Biochemist: This site on a BON domain-containing protein from an Armatimonadota bacterium mixes acids, bases and a few hydrophobic side chains across loops and helices. An antibody Fv has to repay the cost of stripping water from those charges. What are the sequences?

The target: MVGGTAMAAEDKEIMRLVHREFAKRPIEASRLAVYASRGVVYLHGQISILRGHDINLKEELETVITILKQRTGIRDVINQVTLR

The starting Fv: VH: QVQLQQSDAELVKPGASVKISCKASGYTFTDDKMHWAKQKPEQGLEWIGYIEPENGDTKYNEKFKGKATLTADKSSSTAYMQLNSLTSEDSAVYFCKRRGGKHWGQGTTLTVSS VL: DIQMTQSPASLSVSVGETVTITCRASENIKKALAWYQQKQGKSPQLLVYAANVLKDGVPSRFSGSGSGTQYSLKINSLQSEDFGSYYCQHYSKDTSTFGGGTRLEIK

In silico complex, binder last:
């Protein structure tokens, strides 16, 4: 019953949730790479400010990470994103 | 945690100049733009401009060019706004704020009176 | 310069009502728009940025919407602490302009 398929399904839902949180923000995230395993989210790749906005990208990312850590099912978020 | 502490209220005469300060704490002062805004009694807010503390670069609302001068002191984490050639139209509360608007100073009341 | 037209200038409403405040920009600001609440004698407090992103800690009865030139702030089920002044602000093209404000008063 519990197997790789069930674990992969929860991980896939977590990854979709992470992408949705970034999509709510004025962040260009087409080069963001998200990986989730056993409730740990790994953020890689690059993000930048969406064209036409003037925001603090570092603080915006920290806000997203804080929101994600408060969600049921996410134990930790490992930030390895490059800010451009 | 993040705080923007502004200088005390000022009462000045027409024709004078004033320098309002905004001391930042709880973040790295040189990492972010500092904006300034004006609010006259019972009126709305006006954007004055910003300074980038790292390099001293500024941008001004055209209305305030020649009226306001923005500077920053990296060693004290303090932004300044100087207002010149004061008239009664300059009587207002002046705010500093970080880019993004999550943090504002408490405001500095300027009264220009003969 | 990008002009911001905010309406209404004032509203008199009761606790529990739903309120909508609007801002129109003179050109497309691509959702680079914030909403602030200001209590008398206090600094403005950020509610919403990027048109529809609620700042951490702001009650969910507040919501922002809009794109292009038309933007709205909605307050569902108004509470007694929601009375005060509200301002929109664009921050597009490395400049900024505030709307004229909306004074929200108890009926």
């Amino acid at each position: 019953m519990v197997g790789g398929t069930a674990m992969a399904a929860e991980d896939k839902e977590i990854m979709r949730l992470v992408h949705r949180e970034f999509a709510k923000r004025p962040i260009e995230a087409s080069r963001l790479a998200v990986y989730a395993s056993r409730g740990v989210v790994y953020l890689h790749g690059q993000i930048s400010i969406l064209r036409g906005h003037d925001i603090n990208l570092k603080e915006e990312l920290e806000t997203v990470i804080t929101i994600l850590k408060q969600r049921t099912g996410i134990r930790d978020v490992i930030n390895q994103v490059t800010l451009r | 945690q993040v705080q923007l502490q502004q200088s005390d209220a000022e009462l000045v005469k027409p024709g004078a100049s004033v320098k309002i300060s905004c001391k930042a704490s709880g973040y790295t002062f040189t990492d972010d733009k500092m904006h300034w805004a004006k609010q006259k009694p019972e009126q709305g807010l006006e954007w004055i401009g910003y300074i980038e503390p790292e390099n001293g670069d500024t941008k001004y609302n055209e209305k305030f060019k020649g009226k306001a001068t923005l500077t920053a002191d990296k060693s004290s984490s303090t932004a300044y706004m100087q207002l010149n050639s004061l008239t009664s139209e300059d009587s207002a509360v002046y705010f500093c704020k970080r880019r993004g608007g999550k943090h504002w100073g408490q405001g500095t009341t300027l009264t220009v009176s003969s | 310069d990008i002009q911001m037209t905010q309406s209404p200038a004032s509203l008199s409403v009761s606790v529990g009502e739903t309120v909508t405040i609007t801002c129109r920009a003179s050109e497309n600001i691509k959702k680079a728009l914030a909403w602030y609440q200001q209590k008398q004698g206090k600094s403005p407090q950020l509610l919403v940025y990027a048109a529809n992103v609620l700042k951490d800690g702001v009650p969910s009865r507040f919501s922002g919407s809009g794109s292009g030139t038309q933007y709205s702030l909605k307050i569902n089920s108004l509470q007694s602490e929601d009375f005060g002044s509200y301002y929109c602000q664009h921050y597009s093209k490395d400049t900024s302009t505030f709307g004229g404000g909306t004074r929200l008063e108890i009926k």

Structural biologist: Numbering runs sequentially along each chain, and residues not marked heavy or light are the target's. Every structure and outcome is computed, with no lab measurement behind it. The start, our working design, has no reliably modelled binding position.

Biochemist: Are heavy R98G and K102R with light A50I and D56N likely to strengthen binding?

Structural biologist: No, they probably weaken it. They remove a positive charge from CDR-H3, and add bulk and remove an acid in CDR-L2. Neither version docks convincingly, so contacts cannot explain the drop.

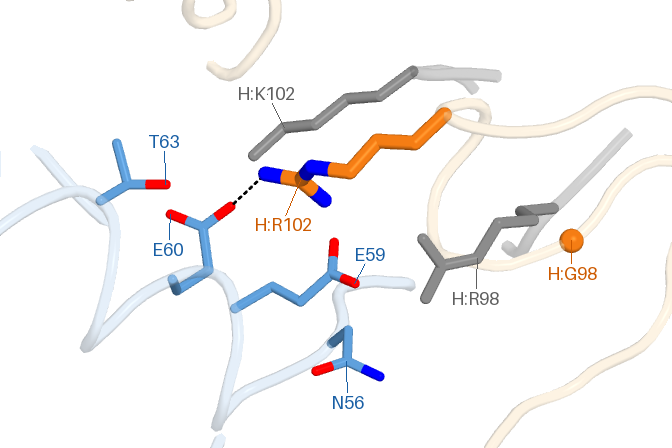
Heavy K102R and R98G near target N56, E59 and E60, with old side chains gray, new ones orange and target residues blue. Throughout, dashed lines are the polar contacts of just the one model drawn; some don't hold up in repeat predictions, and the text doesn't count them.

Biochemist: Gain, loss or no change from light A32L and Y49L?

Structural biologist: A predicted loss. Leucine enlarges a small CDR-L1 residue and replaces a framework tyrosine, but there is still no dependable interface to interpret.

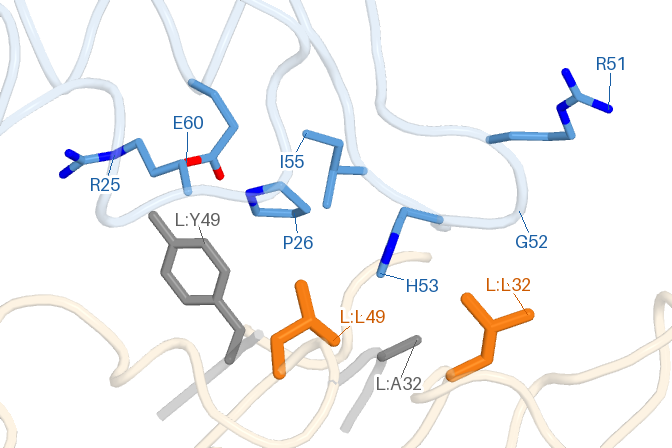
Light Y49L and A32L with target R25, P26, H53 and E60.

Biochemist: How does binding shift, if at all, with heavy D32N and R99Q?

Structural biologist: It shifts downward in the prediction. Charges in CDR-H1 and CDR-H3 become neutral amides. The placement remains uncertain, so the cause does too.

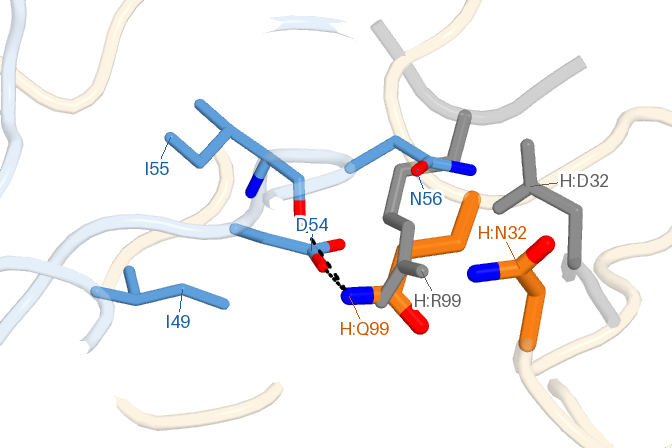
Heavy R99Q and D32N with target D54, I55 and N56.

Biochemist: Light K93L and D94S: keep or toss?

Structural biologist: Keep; predicted binding improves, and this becomes the working design. The Fv now takes a defined position on the target. Yet in CDR-L3, light L93 only grazes G52 and light S94 makes no lasting contact, which explains little. Shedding two charges may make the loop easier to bring near the target, but I cannot separate the mutations.

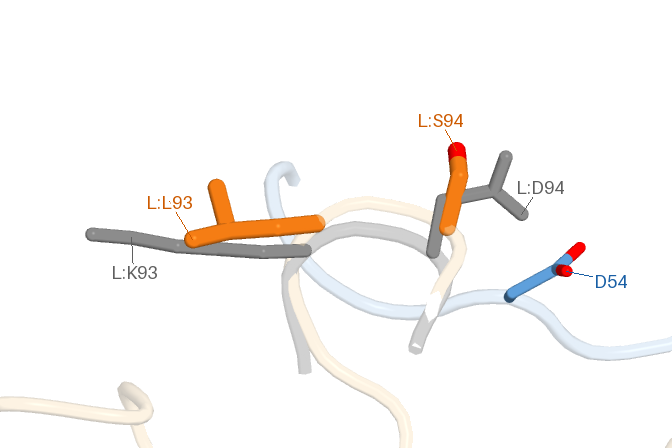
Light K93L and D94S with target D54.

Biochemist: Evaluate heavy R99Q with light Y91L: better, worse or equivalent?

Structural biologist: A much worse binder, as modelled. In the working design, heavy R99 lies against D54, I55 and N56 and forms a salt bridge with D54. Light Y91, in CDR-L3, hydrogen-bonds to H53 and rests against H53, D54 and I55. Glutamine lacks the charge and leucine the hydroxyl, and the variant no longer docks reliably. Either mutation could be responsible.

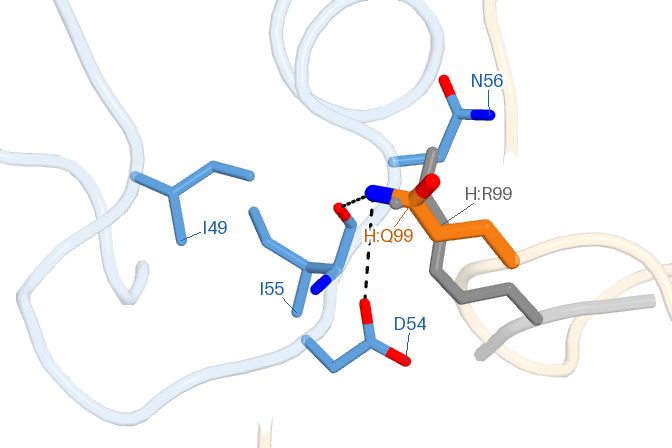
Heavy R99Q with target D54, I55 and N56.

Biochemist: I need a binder at least as good as the working design. Does light Y49F with L93M clear that bar?

Structural biologist: No, it is predicted to fall far short. Light Y49 hydrogen-bonds to R25 and E60 and sits against P26 and E60, while light L93 only brushes G52. The variant has no settled position. I suspect the missing hydroxyl, which can both donate and accept hydrogen bonds, though the methionine may contribute.

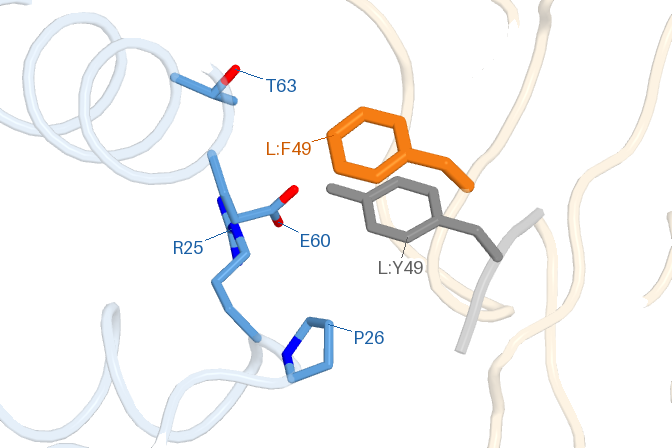
Light Y49F with target R25, P26 and E60.

Biochemist: Are heavy R99G and light Y49S likely to strengthen binding?

Structural biologist: No, they probably weaken it greatly, and no clear binding mode survives. Glycine removes the side chain that pairs with D54. Serine keeps a hydroxyl, but is presumably too short to reach R25 and E60 and has no ring to lay against P26.

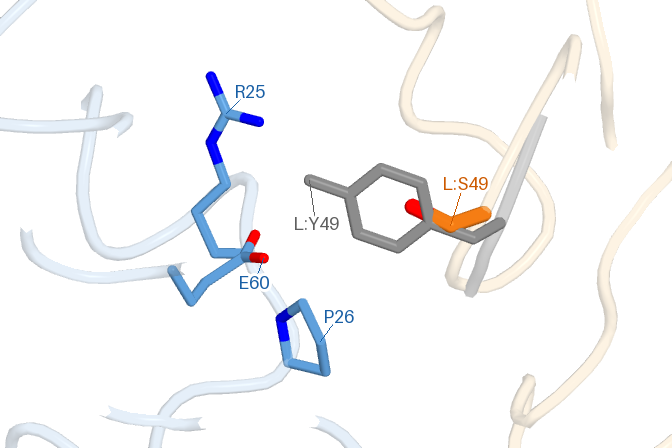
Light Y49S, overlaid on the working design's pose, with target R25, P26 and E60.

Biochemist: Gain, loss or no change from light K30N and Y49K?

Structural biologist: A large predicted loss, with the docking uncertain. Light K30, in CDR-L1, has a backbone hydrogen bond to H53, which asparagine could in principle preserve. Lysine at light 49 might pair with E60, but it gives up the ring and brings positive charge near R25, a plausible penalty.

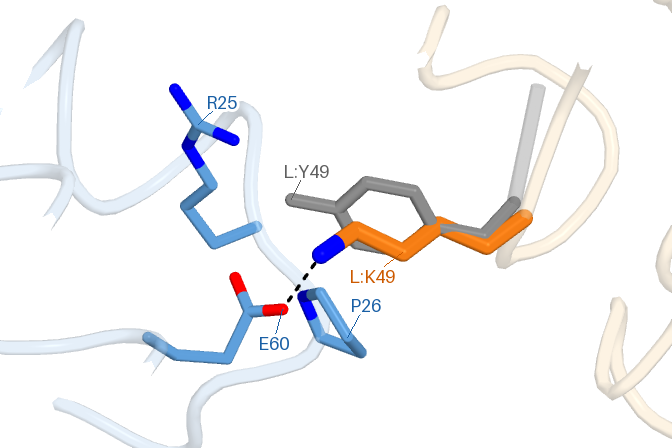
Light Y49K with target R25, P26 and E60.

Biochemist: How does binding shift with heavy D31T plus light K31L, A32G and Y91T?

Structural biologist: Sharply downward in the model, leaving no trustworthy interface. Heavy D31 forms a salt bridge with K58 that threonine cannot. The three light residues all meet H53: light K31 faintly, light A32 by packing, and light Y91 by packing and a hydrogen bond. Shrinking the latter two may leave the histidine poorly supported.

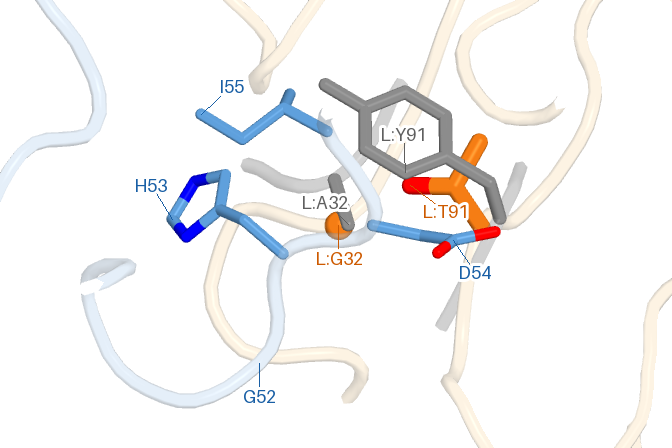
Light Y91T and A32G with target G52, H53, D54 and I55.

Biochemist: Light A32P, Y49T, D56T and Y91F: keep or toss?

Structural biologist: Toss; predicted binding worsens greatly, and the Fv loses its defined position. Proline may distort the loop where light A32 meets H53. Threonine lacks the reach of light Y49 toward R25 and E60, and phenylalanine drops the hydroxyl of light Y91. Light D56 only skims T63 and I67. No single cause can be picked out.

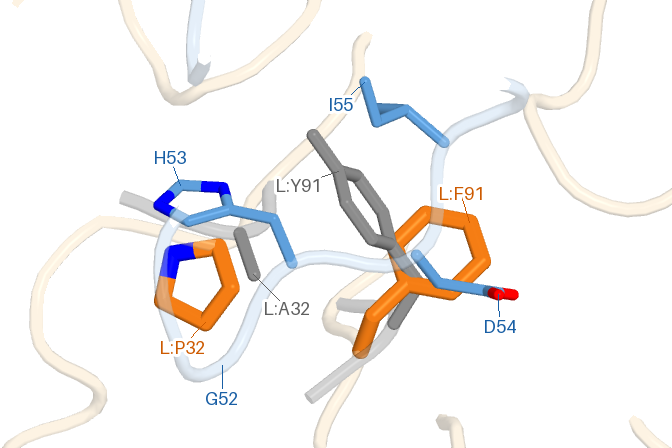
Light Y91F and A32P with target G52, H53, D54 and I55.

Biochemist: Evaluate heavy E54K with light K31R, V53L and Y91L.

Structural biologist: A much better binder by prediction, and the new working design. Heavy 54, in CDR-H2, has no steady contact as either residue. Light 31 still grazes H53, and light 53, in CDR-L2, still rests on R25. Light L91 gives up the tyrosine's hydrogen bond and packing, only brushing G52, H53 and D54.

Elsewhere, heavy R99 gains a hydrogen bond to the I55 backbone and light L93 settles against D54, while heavy K102 loses a salt bridge to E60. The smaller leucine may let the target loop reseat, but no mutation can take the credit alone. Since light Y91L also appears in the earlier loss with heavy R99Q, its partners evidently matter.

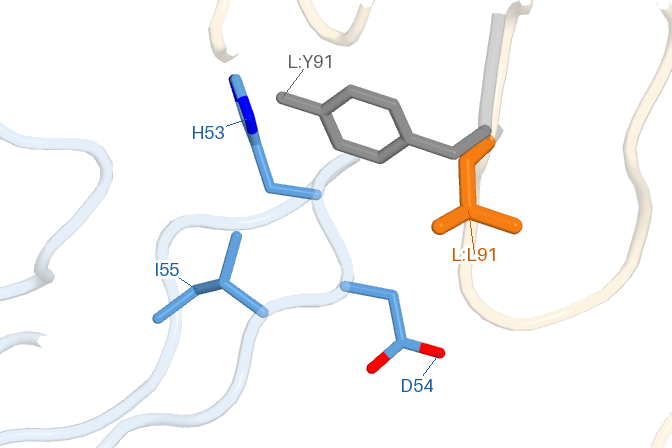
Light Y91L with target H53, D54 and I55.

Biochemist: Does heavy D32Q with light R31P, L53F and L93F at least match the working design?

Structural biologist: No, it falls far short in the prediction and finds no reliable placement. Heavy D32 hydrogen-bonds to and lies against N56, a fit the longer glutamine may spoil. Phenylalanines may crowd R25 and D54 where the leucines sit, and proline constrains the backbone where light R31 grazes H53.

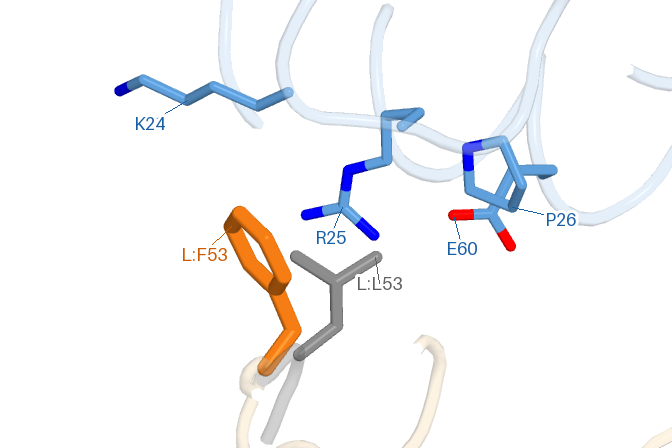
Light L53F, overlaid on the working design's pose, with target K24, R25, P26 and E60.

Biochemist: Are heavy R99Q and light K30D likely to strengthen binding?

Structural biologist: No, they probably weaken it greatly. Heavy Q99 keeps the hydrogen bond to the I55 backbone but loses the D54 salt bridge and the packing on D54 and I55. Light D30 only brushes H53, without the backbone hydrogen bond. Heavy K33 also loses its salt bridge and packing with D54, and heavy D32 its packing on N56. New packing of light Y49 on I55 and light L91 on D54 apparently cannot compensate. D54 loses two positive partners, my favored explanation, although both mutations may contribute.

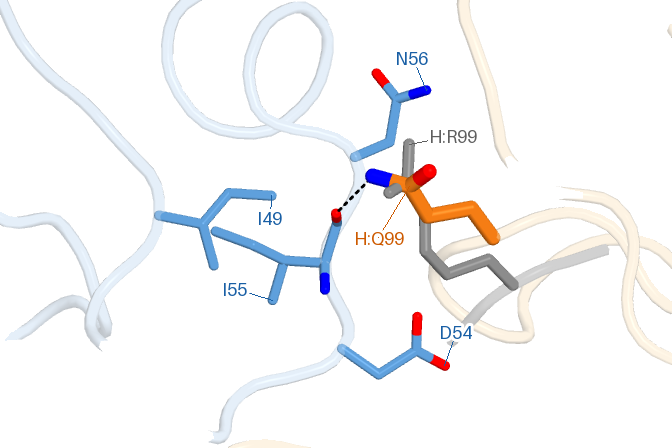
Heavy R99Q with target D54, I55 and N56.

Biochemist: Gain, loss or no change from heavy R98Q with light R31Y, A32L and A50R?

Structural biologist: A large computed loss, with no convincing complex. Glutamine cannot keep heavy R98's salt bridge to E59. Light A32 and A50 fit against H53 and P26, where larger side chains may clash, and the new arginine could repel R25. Light R31 has only a slight contact with H53 to lose.

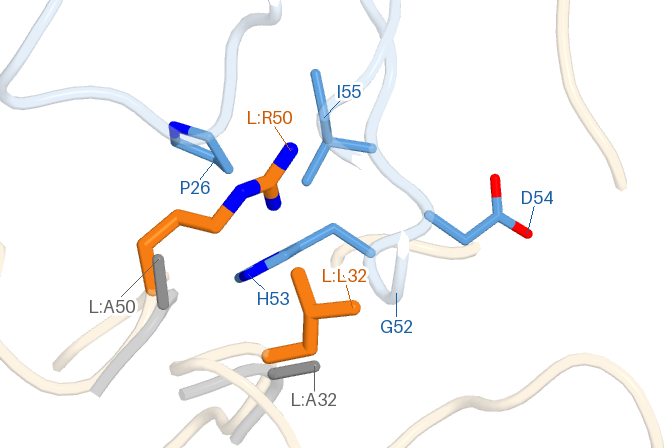
Light A50R and A32L, overlaid on the working design's pose, with target P26, H53 and D54.

Biochemist: How does binding shift with heavy D31Y and light L53F, S92P and L93M?

Structural biologist: Steeply downward, by prediction, and the placement becomes uncertain. Tyrosine removes the charge that pairs with K58. Phenylalanine and methionine reshape the contacts with R25 and D54, and proline may bend CDR-L3 where light S92 grazes G52 and D54. Their shares of the loss are unknown.

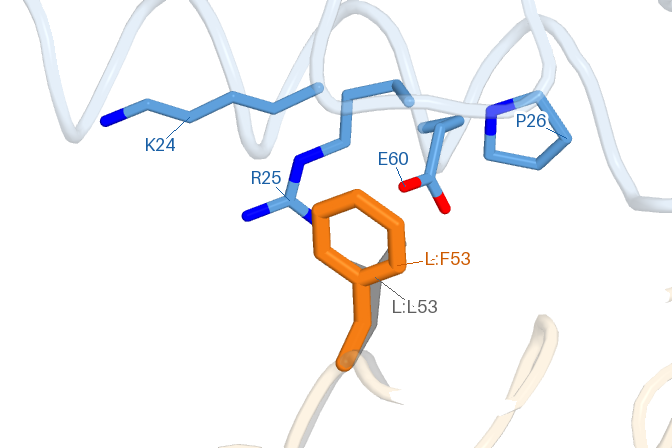
Light L53F, overlaid on the working design's pose, with target R25, P26 and E60.

Biochemist: Which design is best overall?

Structural biologist: The one carrying heavy E54K and light K31R, V53L, Y91L, K93L and D94S. It is predicted to bind far better than the start, though its interface is modelled with only moderate confidence.

Its sequence: VH: QVQLQQSDAELVKPGASVKISCKASGYTFTDDKMHWAKQKPEQGLEWIGYIEPKNGDTKYNEKFKGKATLTADKSSSTAYMQLNSLTSEDSAVYFCKRRGGKHWGQGTTLTVSS VL: DIQMTQSPASLSVSVGETVTITCRASENIKRALAWYQQKQGKSPQLLVYAANLLKDGVPSRFSGSGSGTQYSLKINSLQSEDFGSYYCQHLSLSTSTFGGGTRLEIK

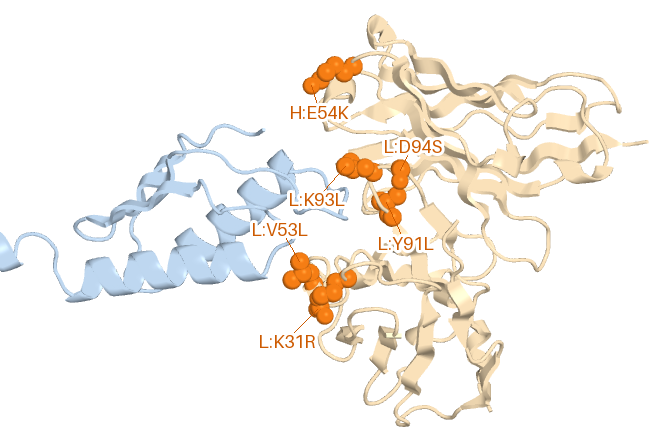
The whole final complex, target pale blue and binder pale orange, with side chains that differ from the start as orange spheres.

Biochemist: What does this target want from a binder?

Structural biologist: The predictions favor matched charges and modestly sized packing residues. On the heavy chain, that means positive K33 and R99 for D54, with heavy R99 also bonding to the I55 backbone, and positive heavy R98 for E59. Short acids at heavy 31 and 32 serve K58 and N56.

On the light chain, they favor tyrosine at 49 linking R25 and E60, alanines at 32 and 50 against H53 and P26, and leucines at 53 and 93 against R25 and D54. Light K30 adds a backbone hydrogen bond to H53, and light 91 can be leucine in suitable company.

Every step combines mutations, so the cautions are inferences: avoid neutralizing the salt bridges, replacing light Y49, enlarging those alanines and leucines, or putting proline in the light loops beside H53.